The starting design is an antibody Fv that sits against a type II toxin-antitoxin system RelE/ParE family toxin from Idiomarinaceae.

Target sequence: MAYKLSSLAAEDFAEIYEYTLVNFGELHAQSYLLDLEKIMDLLVSSPMIGYECDDISEGVRRFNHNHHALFYRIIKKDNLSSDVVIVRILHQQMNPHLYFPS

Starting design: VH: QVQLQESGPGLVKPSQTLSLTCTVSGGSISDEKDIWSWIRQPPGKGLEWIGVINVKGNALYSPSLKSRVSISWDTSKNQFSLKLSSVTPADTAVYYCARIDFKDGSAVFEYWGQGTMVTVSS VL: QSALTQPPSVSGTPGQSVTISCAGANNPLFPGYSRSWYQQLPGTAPKLMIYKNSKRPSGIPDRFSGSKSGNTASLTISGLQAEDEADYYCASPDSDVPGVFGTGTKLTVL

Predicted starting complex, target first:
């Protein structure tokens, strides 16, 4: 299994890096993004670990990390193989309903 | 039927490293989706999650213990281990290993070892 | 580290119903996160009693029921029996992998 970032999640990831870099410096920004990547690796290998958030968007799961929440989907590719798509990475103070179409 | 058993020394001196092993037996224990956890309970107090690991070695730790803890998996022995460095008397607890199961898409701790008491004392 | 608050103790007499609350305060788990409940008999490991707010694993008597309203979950034990005397913990997902346990409640059967 492998993970992919949606275009919006890739923008979210870049914005988190830039914000952290500007406010906390390069070492902290690199460390925070490495931790996010470790979480994405965990989600790829154990995708059922995240919390089901069908009330936000059907089939979406959520996993919190520090000040952010990773929202993702499990996508069946063929037979028994699956991928994980990170659909958004939002600050935990944000209302996620505003970032998923109904 | 999955069974878990903790093992390790019951007494550890302050500043040393606490080292425990969980031996997993029975059932299908090599499923790549399985997630394994350490949890502790100080005497007379509540349960405290320590961390998790999967069989691929991806681990995540409680923020309060992250700087002192590591969890590792030995697939050849069907064992996973806890190391907690620089222990103090506050680390005295019953240590449990557990497996995380998914029931209707929800993660739960369904299978637990019987627990092992670790005392940190001079 | 616990963001789930339970009363330290509750008590009841045989045949009564008791309710144990589990409130998330200052917790990113609100709302939408489910609760699970564990029973811990003295000297033993915890046992799963309720998952997904209200579901019982196979073998758990239906006198154990769970519910959740907003940020607060409840475990109700009807027809209380002496064997129900134990510690009870709620749990929920959090920023840590599903390891947020409540503060625990000692149930005494009088």
């Amino acid at each position: 299994m492998a993970y992919k970032l949606s275009s919006l999640a890739a923008e979210d990831f870049a914005e988190i890096y830039e914000y952290t870099l500007v406010n906390f410096g390069e070492l902290h920004a690199q460390s925070y993004l490495l931790d996010l990547e470790k979480i994405m690796d965990l989600l790829v290998s154990s995708p059922m670990i995240g919390y089901e958030c069908d009330d936000i968007s059907e089939g979406v799961r959520r996993f919190n990390h520090n000040h952010h929440a990773l929202f993702y989907r499990i996508i069946k590719k063929d037979n028994l193989s699956s991928d994980v798509v990170i659909v958004r990475i939002l600050h935990q103070q944000m209302n996620p309903h505003l970032y998923f179409p109904s | 039927q999955v069974q878990l058993q903790e093992s390790g020394p019951g007494l550890v001196k302050p500043s040393q490293t606490l080292s425990l092993t969980c031996t997993v037996s029975g059932g299908s224990i090599s499923d790549e989706k399985d997630i394994w956890s350490w949890i502790r309970q100080p005497p007379g107090k509540g349960l405290e999650w320590i961390g998790v690991i999967n069989v691929k070695g991806n681990a995540l730790y409680s923020p309060s213990l992250k700087s002192r803890v590591s969890i590792s998996w030995d697939t050849s022995k069907n064992q996973f281990s806890l190391k907690l460095s620089s222990v103090t008397p506050a680390d005295t607890a019953v240590y449990y290993c557990a497996r995380i199961d998914f029931k209707d898409g929800s993660a739960v701790f369904e299978y637990w070892g019987q627990g092992t008491m670790v005392t940190v004392s001079s | 580290q616990s963001a789930l608050t339970q009363p330290p103790s509750v008590s009841g007499t045989p045949g009564q119903s008791v309710t144990i609350s589990c409130a998330g305060a200052n917790n990113p788990l609100f709302p939408g996160y489910s609760r699970s409940w564990y029973q811990q008999l003295p000297g033993t490991a915890p046992k799963l009693m309720i998952y997904k707010n209200s579901k019982r694993p196979s073998g758990i008597p239906d006198r154990f029921s769970g519910s959740k309203s907003g940020n607060t979950a409840s475990l109700t034990i009807s027809g209380l029996q002496a064997e129900d005397e134990a510690d009870y913990y709620c749990a929920s997902p959090d920023s840590d992998v599903p390891g947020v346990f409540g503060t625990g409640t000692k149930l005494t059967v009088l």

All structures and binding effects described here are predicted, not measured. Numbering is sequential along each chain, and binder residues are marked heavy or light.

In CDR-H2, heavy N54 hydrogen-bonds to target S45 and S46, while heavy L60 rests against target I39, L42 and F63. Heavy I35 and F102 meet target I49. The light CDRs gather around target Y51 and N64, and light K52 forms a salt bridge with target E52. Each trial makes one replacement in the template, the best design so far.

In trial 1, the complex with the light S34N variant is predicted to hold about as tightly as the template's. This CDR-L1 serine lies against target Y51 and hydrogen-bonds to it through the backbone. Asparagine keeps no lasting contact, so those interactions appear dispensable. Without a gain, the template is unchanged.

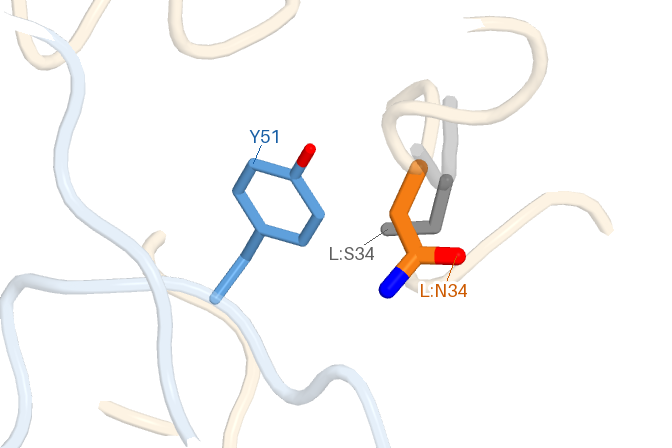
Light S34N near target Y51, with the old side chain gray, the new one orange and target residues blue. These views use one predicted model apiece and draw its polar contacts as dashes; the text follows the consensus of the predictions, so the two can differ.

In trial 2, the light D94N variant roughly keeps its predicted affinity. The CDR-L3 aspartate only grazes target N64, whereas asparagine leans on target Y51. Removing the charge while staying polar seems to achieve little, and the template stands.

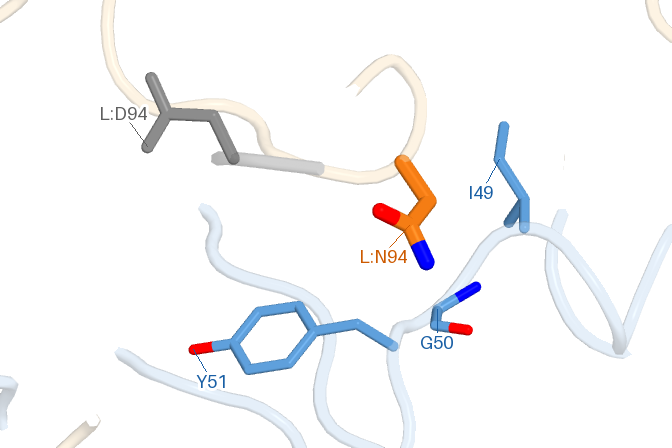
Light D94N near target I49, G50 and Y51, with the old binder laid onto the new pose.

Trial 3, light V97Y, leaves predicted affinity near the template's. Valine in CDR-L3 just brushes target F63, while the larger tyrosine packs against both I49 and F63. Added hydrophobic contact does not always pay, and valine stays.

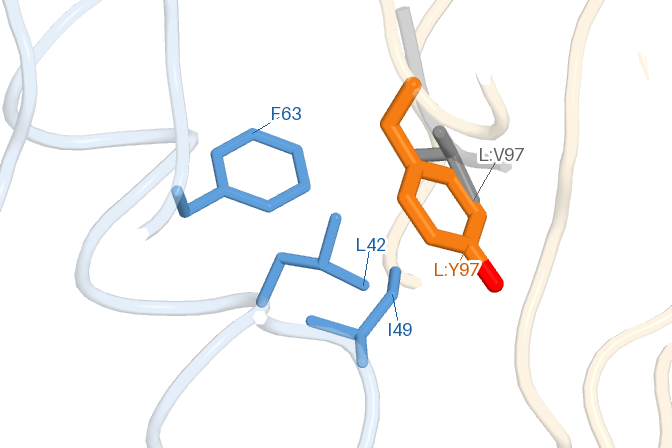
Light V97Y near target L42, I49 and F63.

In trial 4, there is reason to expect that heavy N54V makes binding weaker. The asparagine hydrogen-bonds to target S45 and S46, which a valine side chain cannot do. That loss is a plausible cause, although the variant cannot be placed reliably on the target. Asparagine is retained.

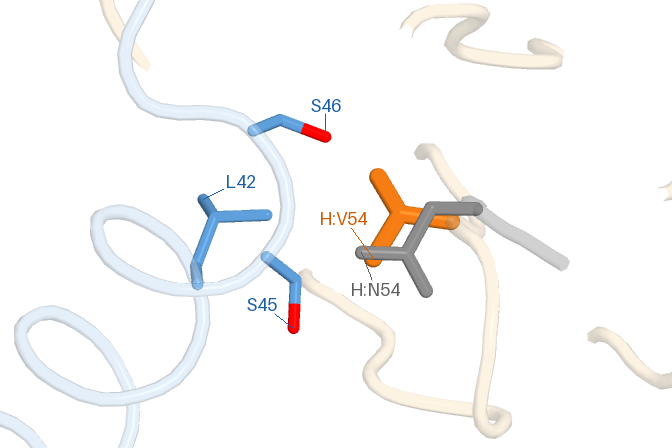
Heavy N54V near target L42, S45 and S46.

In trial 5, the binder with light P28L is predicted to roughly match the template. Neither proline nor leucine at this CDR-L1 position touches the target consistently, which probably explains the indifference. The replacement is set aside.

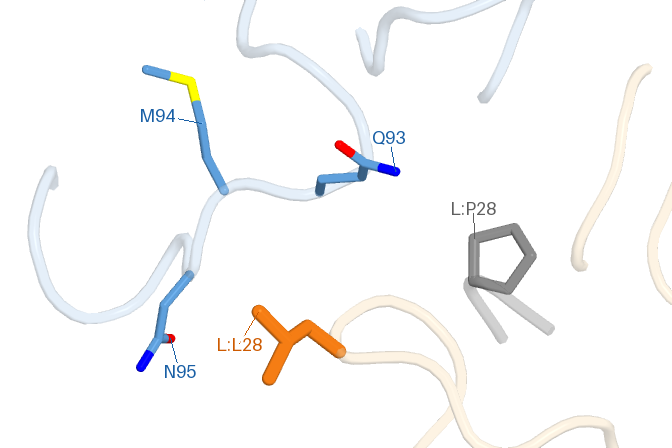
Light P28L and target Q93, M94 and N95, with the old binder laid onto the new pose.

In trial 6, the light D94V change seems to help predicted binding. Where aspartate skims target N64, valine packs against target I49. Nearby, light L29 gains contact with target M94, and light D96 lies against and hydrogen-bonds to target H65, although heavy L60 leaves target I39. Since asparagine brings no gain here, the benefit probably comes from nonpolar packing and a resettled loop more than from losing the charge. This variant becomes the template.

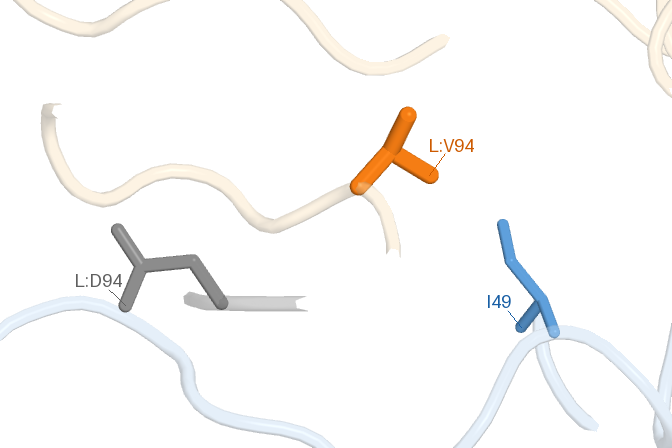
Light D94V near target I49, with the old binder laid onto the new pose.

In trial 7, the complex with the light S95N variant is predicted to be less tight than the template's. The CDR-L3 serine lightly touches target F63 and N64; asparagine packs against N64 and hydrogen-bonds to target Q92. Light D96 gains contact with target F63 but loses its bond to the target N66 backbone. Light L29 also leaves target N95, and light G32 loses its backbone bond to target Y51. These disturbances may outweigh the gains, and serine stays.

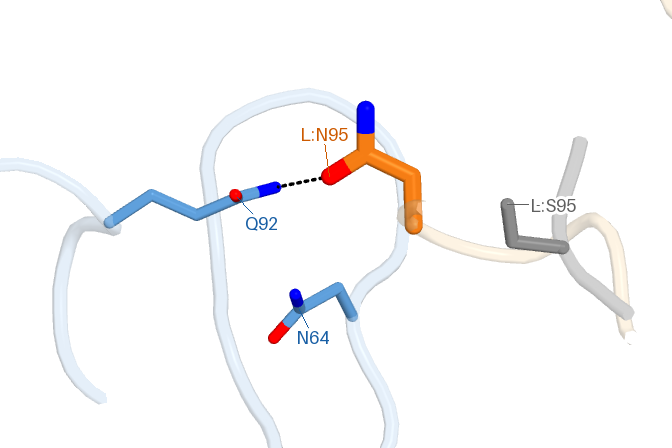
Light S95N near target N64 and Q92, with the old binder laid onto the new pose.

In trial 8, the heavy F102S variant keeps about the same computed affinity. The CDR-H3 phenylalanine covers target M48 and I49, while serine reaches only M48. The heavy G105 backbone gains a hydrogen bond to target R61 as light G32 loses its own to target Y51. The ring appears dispensable, but the template is unchanged.

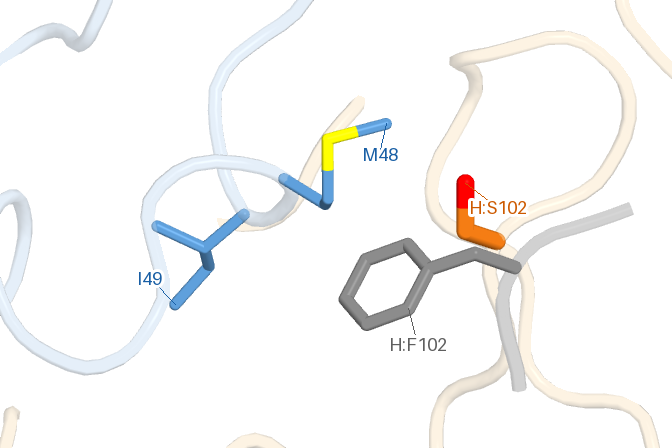
Heavy F102S near target M48 and I49.

Trial 9, heavy I35R, leaves predicted affinity greatly diminished. Isoleucine in CDR-H1 fits against target S46 and I49, and the arginine variant finds no dependable pose. A long, charged side chain probably cannot be accommodated beside the nonpolar target I49. The replacement is discarded.

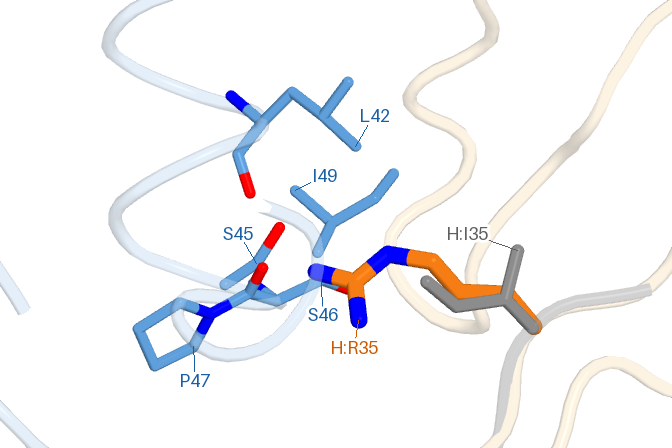
Heavy I35R near target S46 and I49, with the variant laid onto the earlier design's pose.

In trial 10, there is reason to expect that light D96W makes binding much weaker. The CDR-L3 aspartate rests on target H65 and hydrogen-bonds to it and to the target N66 backbone. With tryptophan, the binder's placement becomes uncertain. The bulky indole cannot accept hydrogen bonds as a carboxylate does, and it may also crowd the site. Aspartate stays.

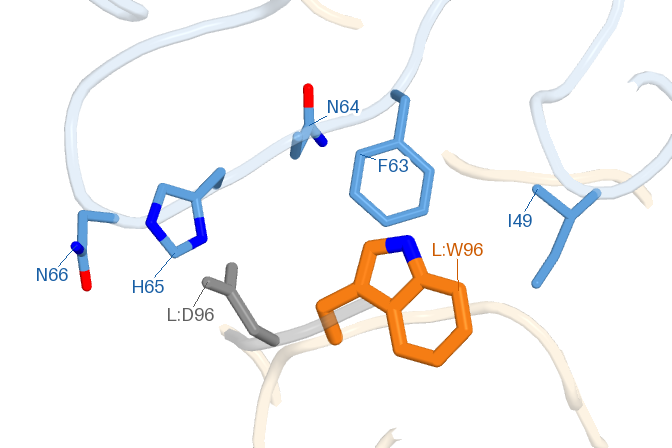
Light D96W near target F63, N64, H65 and N66.

In trial 11, the binder with heavy L60P is predicted to underperform the template by a wide margin. Leucine nestles against target L42 and F63, whereas the proline variant yields no trustworthy complex. Proline has less reach and restricts the backbone, so it may both remove this packing and distort CDR-H2. Leucine is kept.

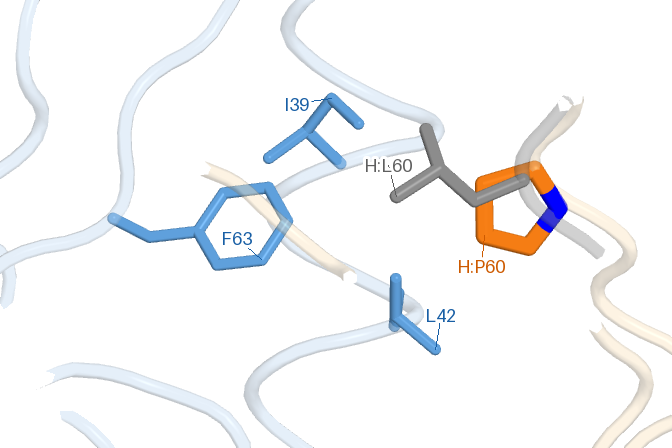
Heavy L60P near target I39, L42 and F63, with the variant laid onto the earlier design's pose.

In trial 12, the light G32L change seems to hurt predicted binding. Glycine's backbone bond to target Y51 gives way to leucine packing against that residue. Light L29 loses target M94 and N95, and light F30 loses target R62. Glycine may permit a CDR-L1 shape that leucine disfavors, and it remains in the template.

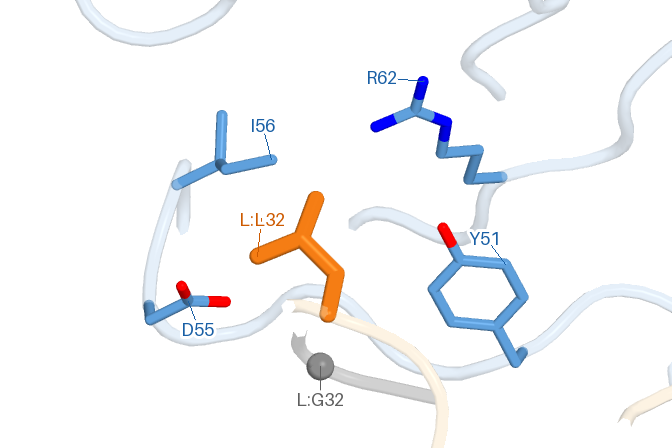
Light G32L near target Y51, D55, I56 and R62.

In trial 13, the complex with the heavy V55Y variant is predicted to be tighter than the template's. Valine at this CDR-H2 position has no persistent target contact. Tyrosine reaches target S45, lying against it and hydrogen-bonding to its backbone, which plausibly extends the patch already held by heavy N54. The replacement joins light D94V in the template.

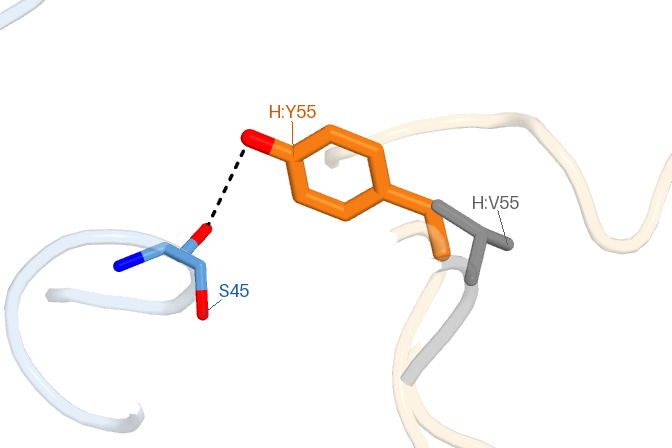
Heavy V55Y near target S45.

In trial 14, the light L29T variant roughly keeps its modelled affinity. In this template the CDR-L1 leucine only grazes target Q92 and N95. Threonine hydrogen-bonds to the target Q92 backbone and touches target Q93, M94 and N95. The contacts do not explain the lack of gain, and leucine stays.

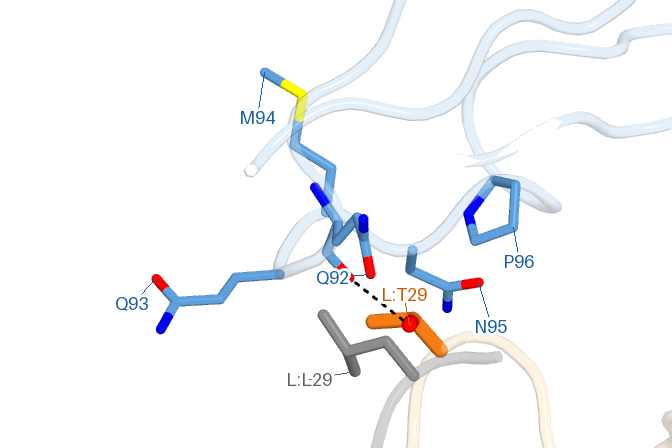
Light L29T near target Q92, Q93, M94 and N95.

Trial 15, light Y33P, improves predicted affinity over the template. The CDR-L1 tyrosine contacts and hydrogen-bonds to target N64, while proline sits against target Y51 instead. Giving up a hydrogen bond is no obvious route to a gain, but proline stacks well on aromatic rings and may stiffen the loop in a useful shape. The replacement is carried forward.

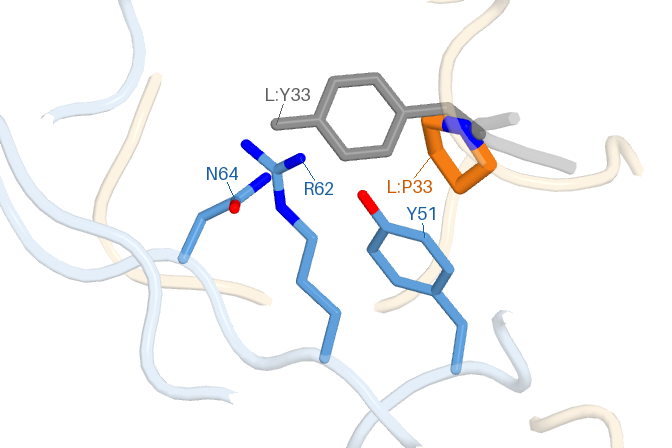
Light Y33P near target Y51, R62 and N64.

In trial 16, light S95N, now made in the updated template, is again expected to weaken binding. Serine here packs against target F63, whereas asparagine loses that contact and only brushes target N64. A setback in both backgrounds suggests that the smaller residue fits this part of CDR-L3 better. Serine is retained.

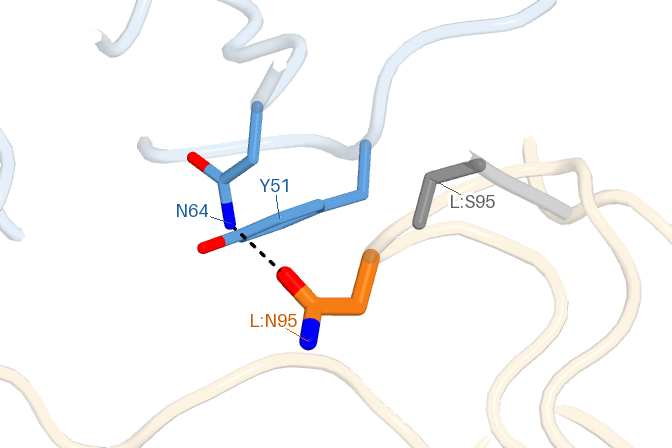
Light S95N near target Y51 and N64, with the old binder laid onto the new pose.

The best design combines light D94V, heavy V55Y and light Y33P. It is predicted to bind far better than the starting design, and its interface is modelled with confidence.

Final design: VH: QVQLQESGPGLVKPSQTLSLTCTVSGGSISDEKDIWSWIRQPPGKGLEWIGVINYKGNALYSPSLKSRVSISWDTSKNQFSLKLSSVTPADTAVYYCARIDFKDGSAVFEYWGQGTMVTVSS VL: QSALTQPPSVSGTPGQSVTISCAGANNPLFPGPSRSWYQQLPGTAPKLMIYKNSKRPSGIPDRFSGSKSGNTASLTISGLQAEDEADYYCASPVSDVPGVFGTGTKLTVL

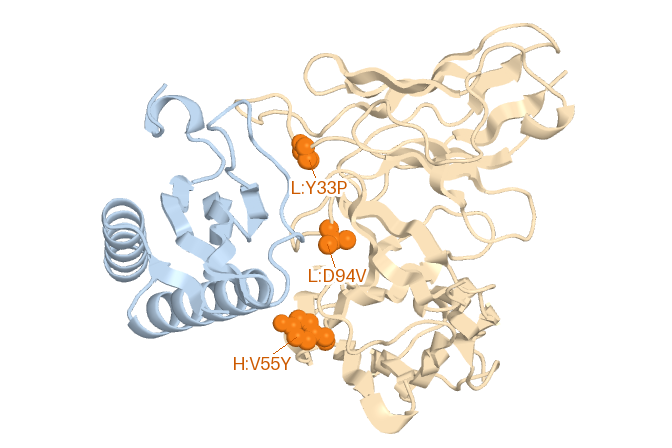
The whole final complex, with the target pale blue, the binder pale orange and side chains that differ from the start as orange spheres.

The predictions favor a binder that meets target L42, I49 and F63 with aliphatic side chains: isoleucine at heavy 35, leucine at heavy 60 and valine at light 94. Around this patch they favor well-placed polar groups, with asparagine at heavy 54 for target S45 and S46, and aspartate at light 96 for target H65 and the N66 backbone. Tyrosine at heavy 55 supplies the reach to meet target S45, and proline at light 33 suits target Y51. Small residues are preferred at light 32 and 95.

The replacements to avoid most are arginine at heavy 35, proline at heavy 60 and tryptophan at light 96, followed by valine at heavy 54, leucine at light 32 and asparagine at light 95. Heavy 102 and light 28, 29, 34 and 97 tolerate the replacements tried without a predicted gain. On this target, a new contact is best judged together with what happens to the rest of its loop.